Fitting a minibinder to a hydrogenase maturation protease

A phenylalanine sits on a helix of this bacterial hydrogenase maturation protease, amid leucines and valines, with charged residues around the edges. A 72-residue minibinder covers that patch with one strand and one helix. All structures and outcomes here are computed, and none comes from a binding measurement.

Target: MKKSIVCIGSIWITEDMAGLQVYKRLQDTEHPRTVEVFFGGLSGLNLLPFLEQGGRVVFVDNVKGFAAPGRVVVLDQSQVIASRELRHYGHGAGLPFLLTVLPEVCTGTMPREIFLVGIEEKFTSESVQEAACLSLQIAENGRCCHGKEL

Starting binder: MAKIIQEVVEGEEEPTVFVYMYDEANDEWVPKRKDIPYDDDIDDEEQDERIDREEKEFVIKVVKKFRKEQKR

Folding the sequences together gives this model.
Amino acid sequence: MKKSIVCIGSIWITEDMAGLQVYKRLQDTEHPRTVEVFFGGLSGLNLLPFLEQGGRVVFVDNVKGFAAPGRVVVLDQSQVIASRELRHYGHGAGLPFLLTVLPEVCTGTMPREIFLVGIEEKFTSESVQEAACLSLQIAENGRCCHGKEL
Amino acid sequence: MAKIIQEVVEGEEEPTVFVYMYDEANDEWVPKRKDIPYDDDIDDEEQDERIDREEKEFVIKVVKKFRKEQKR
């Protein structure tokens, strides 16, 4: 099963660089060869290729409205699609739009699982490290609560 | 890898949705656009939902057609 982490963010706008920081942290960390790590840039239809090869895809991005600033949250695909907070925060059309149109435009294999690891508002060294660790754990094993299935 | 870019431009009276699809065979971008005029008879929440639906329908239509043409 293909396992990938796609970090989303700007390389120019400091407040929008959480994805880039997590990407850099993951590049400095030895991780399983079964997990591929990408920097996807800003969210939008440009991310479709990452969503057409099956497997599990973990996005990493800034979020707002889910927790206290600096906290890391995890959302599954249905939570992303339903989120009004994600529709009005961030850059471009956002992940909710993309994941909604994906089934209609997909020419490859739909992922079995899609997750978002979000850093609330401004990132810190601690939240970047936490998001990097969580994204690897989820990419490798899925969102498993206390030993339940992947 | 096919490149597709979506951009929404807020005009004074309507958003415009642009979709740019890269045609690798011809090394050129293929643009499509749709203007979504505001409906003054509905509230802001209904308006946002209407615009979102119109954007999705447009994006699905043009992307599906483009990808079908690229496979032939």

At the start, the binder's strand lies along the target's Leu45 and Asn46, while its helix runs across the target's Phe97, Val101 and Val105. Each design adds swaps to the best binder so far, called the working design.

1. From what the model says, E45F+V59I likely diminishes binding sharply. The binder's Val59 rests against the target's Leu45 and Phe97, while its Glu45 has no steady contact. A larger isoleucine might crowd that spot, but the variant has no reliable pose in which to check. Both swaps are dropped.

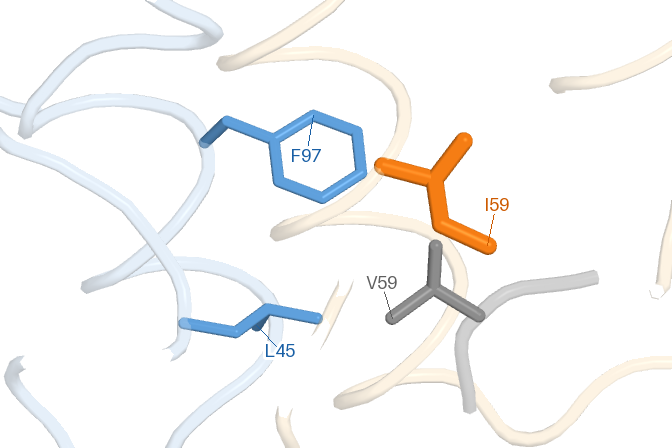
V59I, overlaid on the earlier design's pose, with the old side chain gray, the new one orange and the target's Leu45 and Phe97 blue. The close-ups each come from a single predicted structure, whose polar contacts are dashed; the discussion ignores those that don't recur across predictions.

2. The binder with K56T+K64H is predicted to underperform the working design badly. Its Lys56 lay across the target's Phe97, Thr100 and Val101, and its Lys64 against Glu104 and Val105. Lysine's long carbon chain can cover greasy surface, which shorter replacements may miss, though no dependable pose emerges.

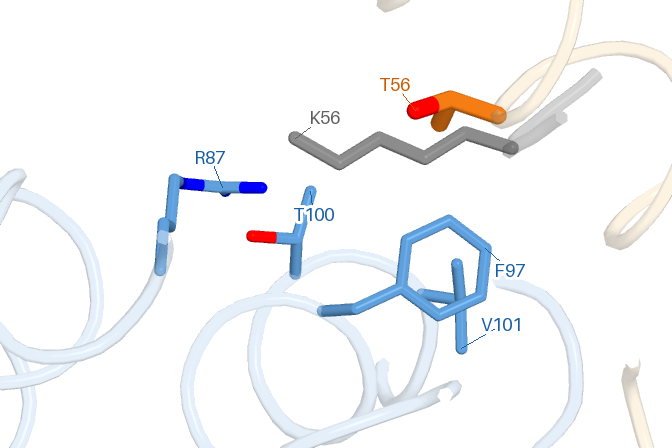
K56T beside the target's Arg87, Phe97, Thr100 and Val101.

3. Benchmarked against the working design, Q6H+K56N ranks far lower for predicted binding. The model again cannot place the binder confidently. Both original residues touch the target's Phe97, so either swap could be responsible. Removing the binder's Lys56 from beside the target's like-charged Arg87 is apparently not enough to help.

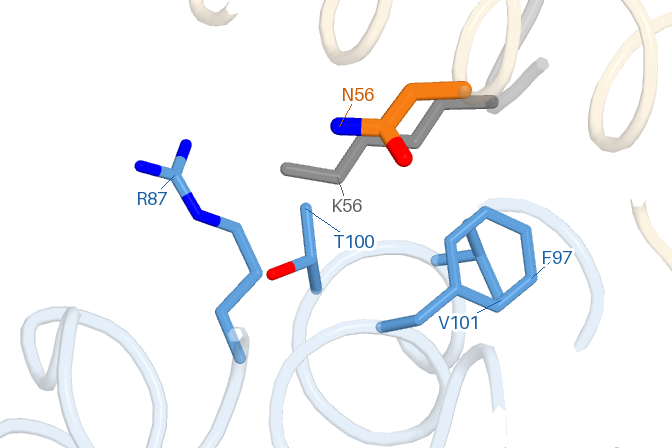
K56N with the target's Arg87, Phe97, Thr100 and Val101.

4. With D52E+K56R in place, predicted binding stays about level. The binder's new Glu52 forms a salt bridge with the target's Arg87, and its Arg56 keeps Phe97 and Val101 but lets go of Thr100. A long side chain seems acceptable at 56, but neither swap is kept.

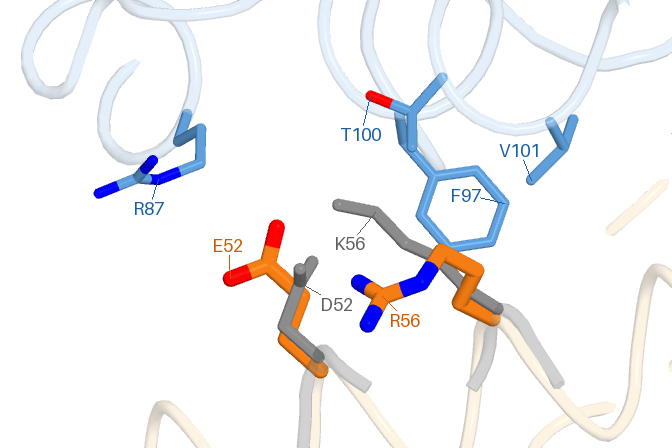
K56R and D52E near the target's Arg87, Phe97, Thr100 and Val101.

5. Carrying E49D+K71Y, the binder probably binds much like the working design. Its Asp49 gains a salt bridge to the target's Arg84, while its Tyr71 loses the lysine's contact with Thr107. The binder's tip also trades the target's Pro49 for Asn46. Gains and losses may cancel, and the starting binder stays.

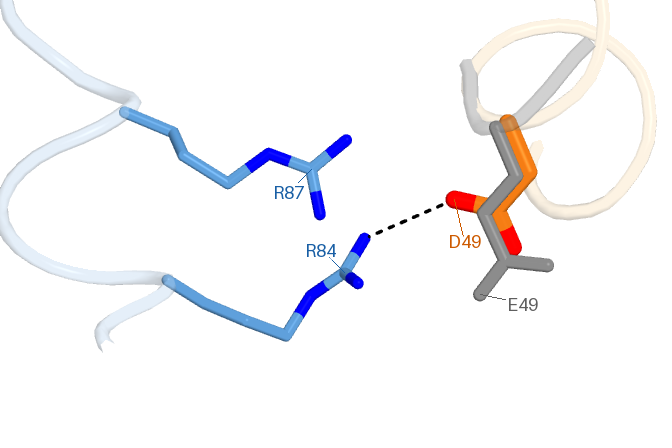
E49D with the target's Arg84 and Arg87.

6. The model suggests that D48N+R67E weakens binding. The binder's Arg67 made a salt bridge with the target's Glu52 and a hydrogen bond to the Val105 backbone. Glutamate loses both and puts two negative charges together, a plausible cause, since binder position 48 has no steady contact either way. The pose also shifts, with the binder's Ile5 replacing Ile4 against the target.

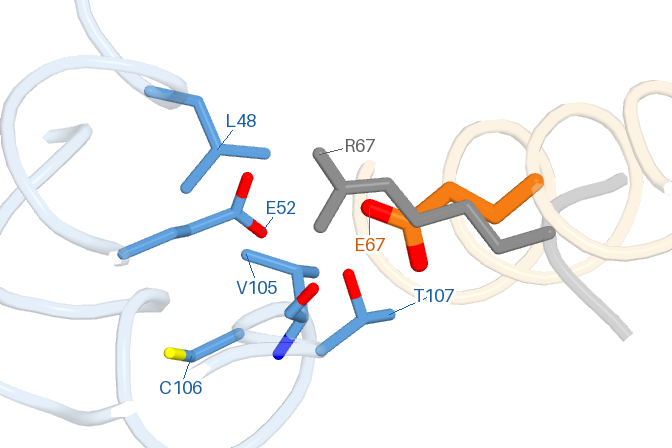
R67E facing the target's Glu52, Val105 and Thr107.

7. The binder with I51V+K56R is expected to roughly match the working design. Its Arg56 covers the target's Phe97, Thr100 and Val101 just as lysine does, and binder position 51 stays off the interface. Arginine again looks like a fair substitute, but nothing is carried forward.

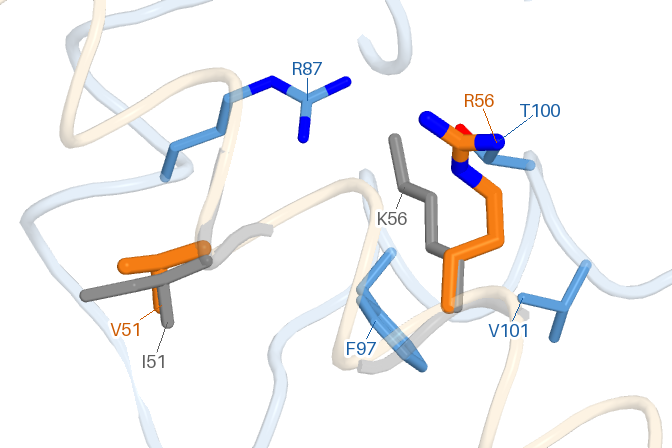
K56R and I51V, shown with the target's Arg87, Phe97, Thr100 and Val101.

8. Set against the working design, I4F+E49D ranks higher for predicted binding. The binder's Phe4 keeps the contact with the target's Leu45 and the backbone hydrogen bond to Asn46, and its larger ring also reaches Leu48. Its Asp49 only grazes the target's Arg84, so the added hydrophobic contact is the likelier explanation. Both swaps enter the working design.

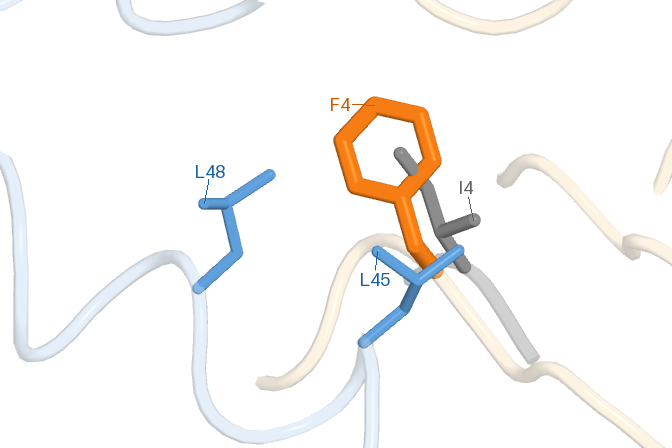
I4F beside the target's Leu45 and Leu48.

9. With E55T+I60M in place, predicted binding falls steeply. The binder's Thr55 still meets the target's Phe97, its Met60 still meets Val101, Glu104 and Val105, and its Lys64 even gains a salt bridge to Glu104. These contacts do not explain the drop. The pair is discarded.

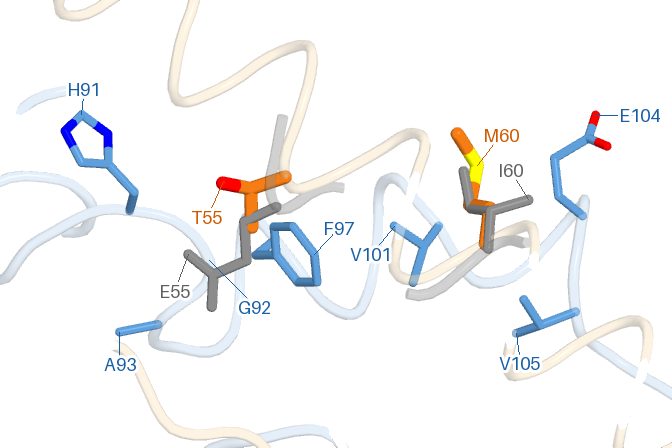
I60M and E55T with the target's Phe97, Val101, Glu104 and Val105.

10. Carrying E10K+V63M, the binder is probably weaker than the working design. Its Met63 reaches the target's Leu45 as well as Val105, and its Lys64 pairs with Glu104. However, its Phe4 loses the target's Leu48 and its Ile60 loses Val105, so the longer methionine may be displacing its neighbors. Binder position 10 makes no steady contact.

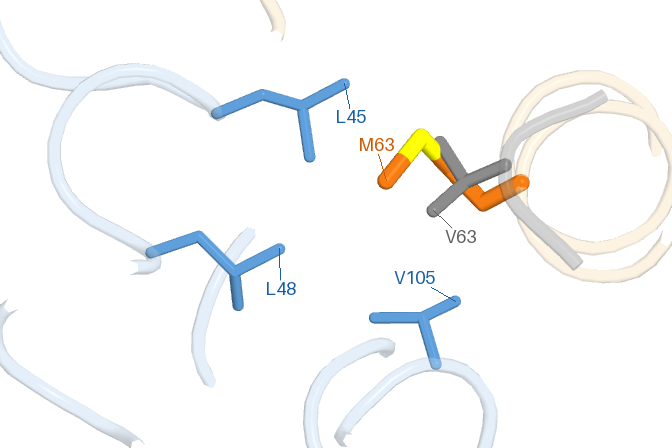
V63M among the target's Leu45, Leu48 and Val105.

11. According to the model, Q6M+R67K likely enhances binding. The binder's Met6 keeps the target's Leu45 and Phe97 and adds Ala93, replacing a polar amide with a side chain suited to this greasy patch. Its Lys67 preserves arginine's salt bridge to the target's Glu52 and hydrogen bonds to Val105 and Thr107. That points to methionine, though neither swap is tested alone. Both are kept.

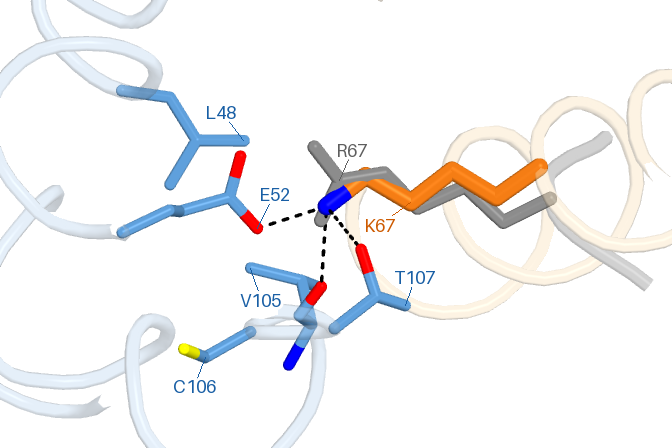
R67K with the target's Glu52, Val105 and Thr107.

12. The binder with E10D+V19A is predicted to fall far short of the working design. Its Val19, on the second strand, only brushed the target's Leu45, and alanine loses even that. Its Phe4 also slips off the target's Leu48. With binder position 10 still out of contact, one possibility is that Val19 supports the binding strand.

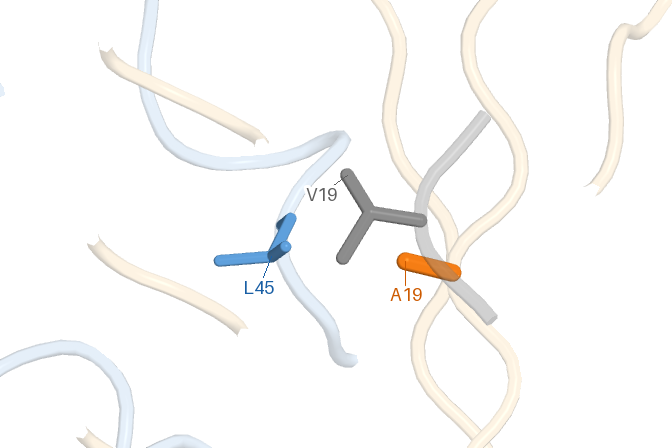
V19A near the target's Leu45.

13. Compared with the working design, E10F+K67I ranks lower for predicted binding. The binder's Ile67 still touches the target's Thr107, but it cannot form lysine's salt bridge or side-chain hydrogen bonds. Its Phe10 finds no steady partner. As in design 6, the loss of positive charge facing the target's Glu52 is a likely cause.

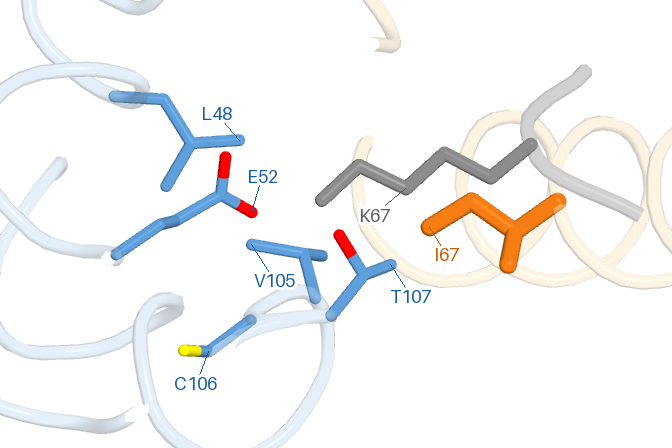
K67I opposite the target's Glu52, Val105 and Thr107.

14. With I5M+V59I in place, computed binding falls. The binder's position 5 still skims the target's Leu45 and Asn46, and its Ile59 meets Leu45 and Phe97 as valine does, so the contacts offer no explanation. Together with design 1, this hints at little spare room at 59.

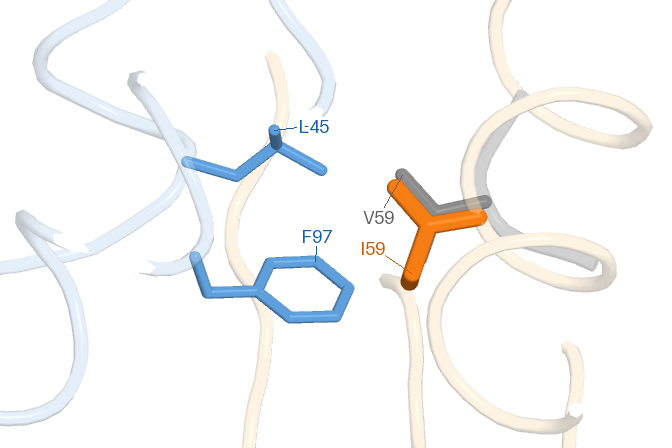
V59I against the target's Leu45 and Phe97.

15. Carrying D52I+K64Q, the binder is probably stronger than the working design. Its Lys64 had only a glancing contact with the target's Glu104, whereas glutamine's amide makes a hydrogen bond to that residue's backbone. Its Ile52 lightly touches the target's Arg87 and Phe97, and may suit the ring's edge better than aspartate. Either could contribute, and both join the working design.

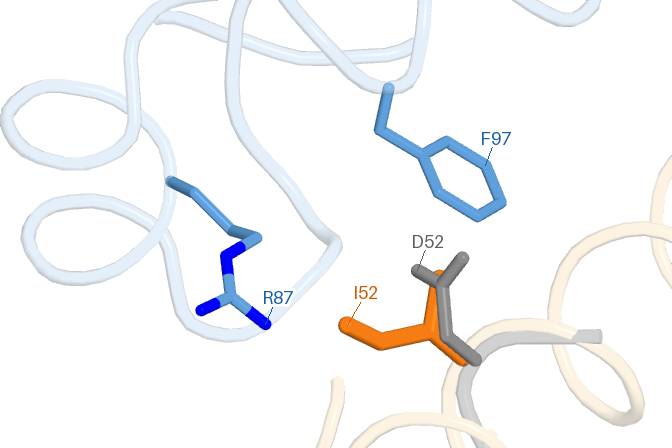
D52I beside the target's Arg87 and Phe97.

16. In the model, I52G+E55K likely diminishes binding. The binder's Gly52 has no side chain to reach the target and may loosen the helix. Its Lys55 only grazes the target's Phe97, which glutamate lay firmly against. Both swaps reduce the cover over that ring, and both are dropped.

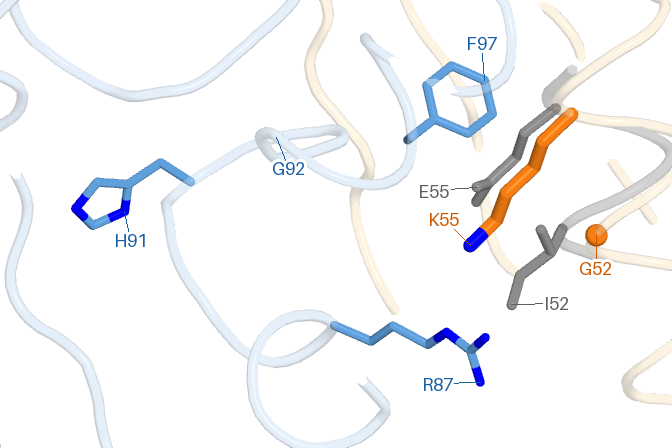
E55K and I52G with the target's Arg87, His91 and Phe97.

17. The binder with F4I+E10P is expected to underperform the working design. Back to isoleucine, its position 4 loses the target's Leu48, and its Ile60 loses Val105. This fits design 8, although proline at binder position 10 gives up a faint contact with the target's His91 and could distort the strand. The working design stands.

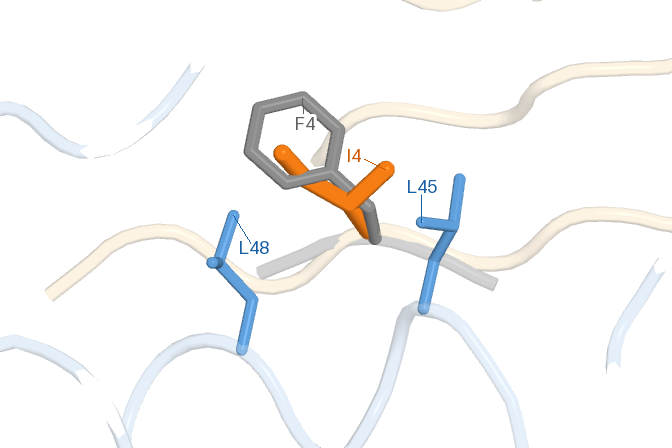
F4I with the target's Leu45 and Leu48.

The best binder is design 15, which carries I4F+Q6M+E49D+D52I+K64Q+R67K. It has a confidently modelled interface and is predicted to bind far better than the start. In this complex, its Asp49 forms a salt bridge with the target's Arg87.

Final binder: MAKFIMEVVEGEEEPTVFVYMYDEANDEWVPKRKDIPYDDDIDDEEQDDRIIREEKEFVIKVVQKFKKEQKR

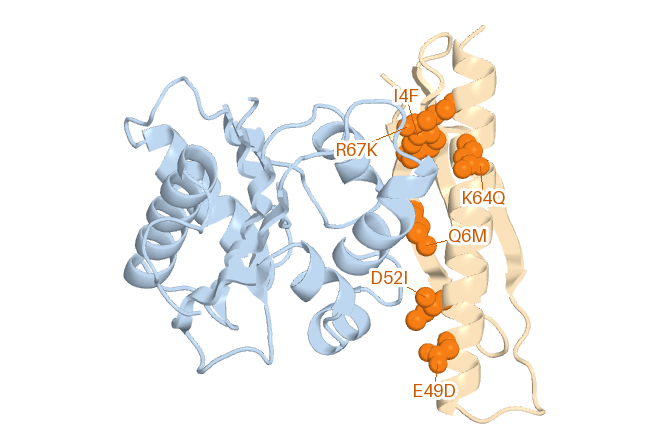
The final complex, with the target pale blue, the binder pale orange and the side chains that differ from the start as orange spheres.

For this target, the predictions favor close hydrophobic cover of Leu45, Leu48, Phe97, Val101 and Val105. On the binder's strand, that means phenylalanine at 4, with its backbone bonded to the target's Asn46, and methionine at 6. On its helix, they favor compact valines at 59 and 63, isoleucine at 60, glutamate at 55 and a long lysine or arginine at 56. Around the rim, they favor a positive side chain at binder position 67 for the target's Glu52, glutamine at 64 for the target's Glu104 backbone, and possibly isoleucine at 52.

The predictions count against enlarging binder positions 59 and 63, shortening 56 or 19, and removing the positive charge at 67. Extra salt bridges at the rim do not reliably help. Because the swaps all come in pairs, each single-position preference remains an inference.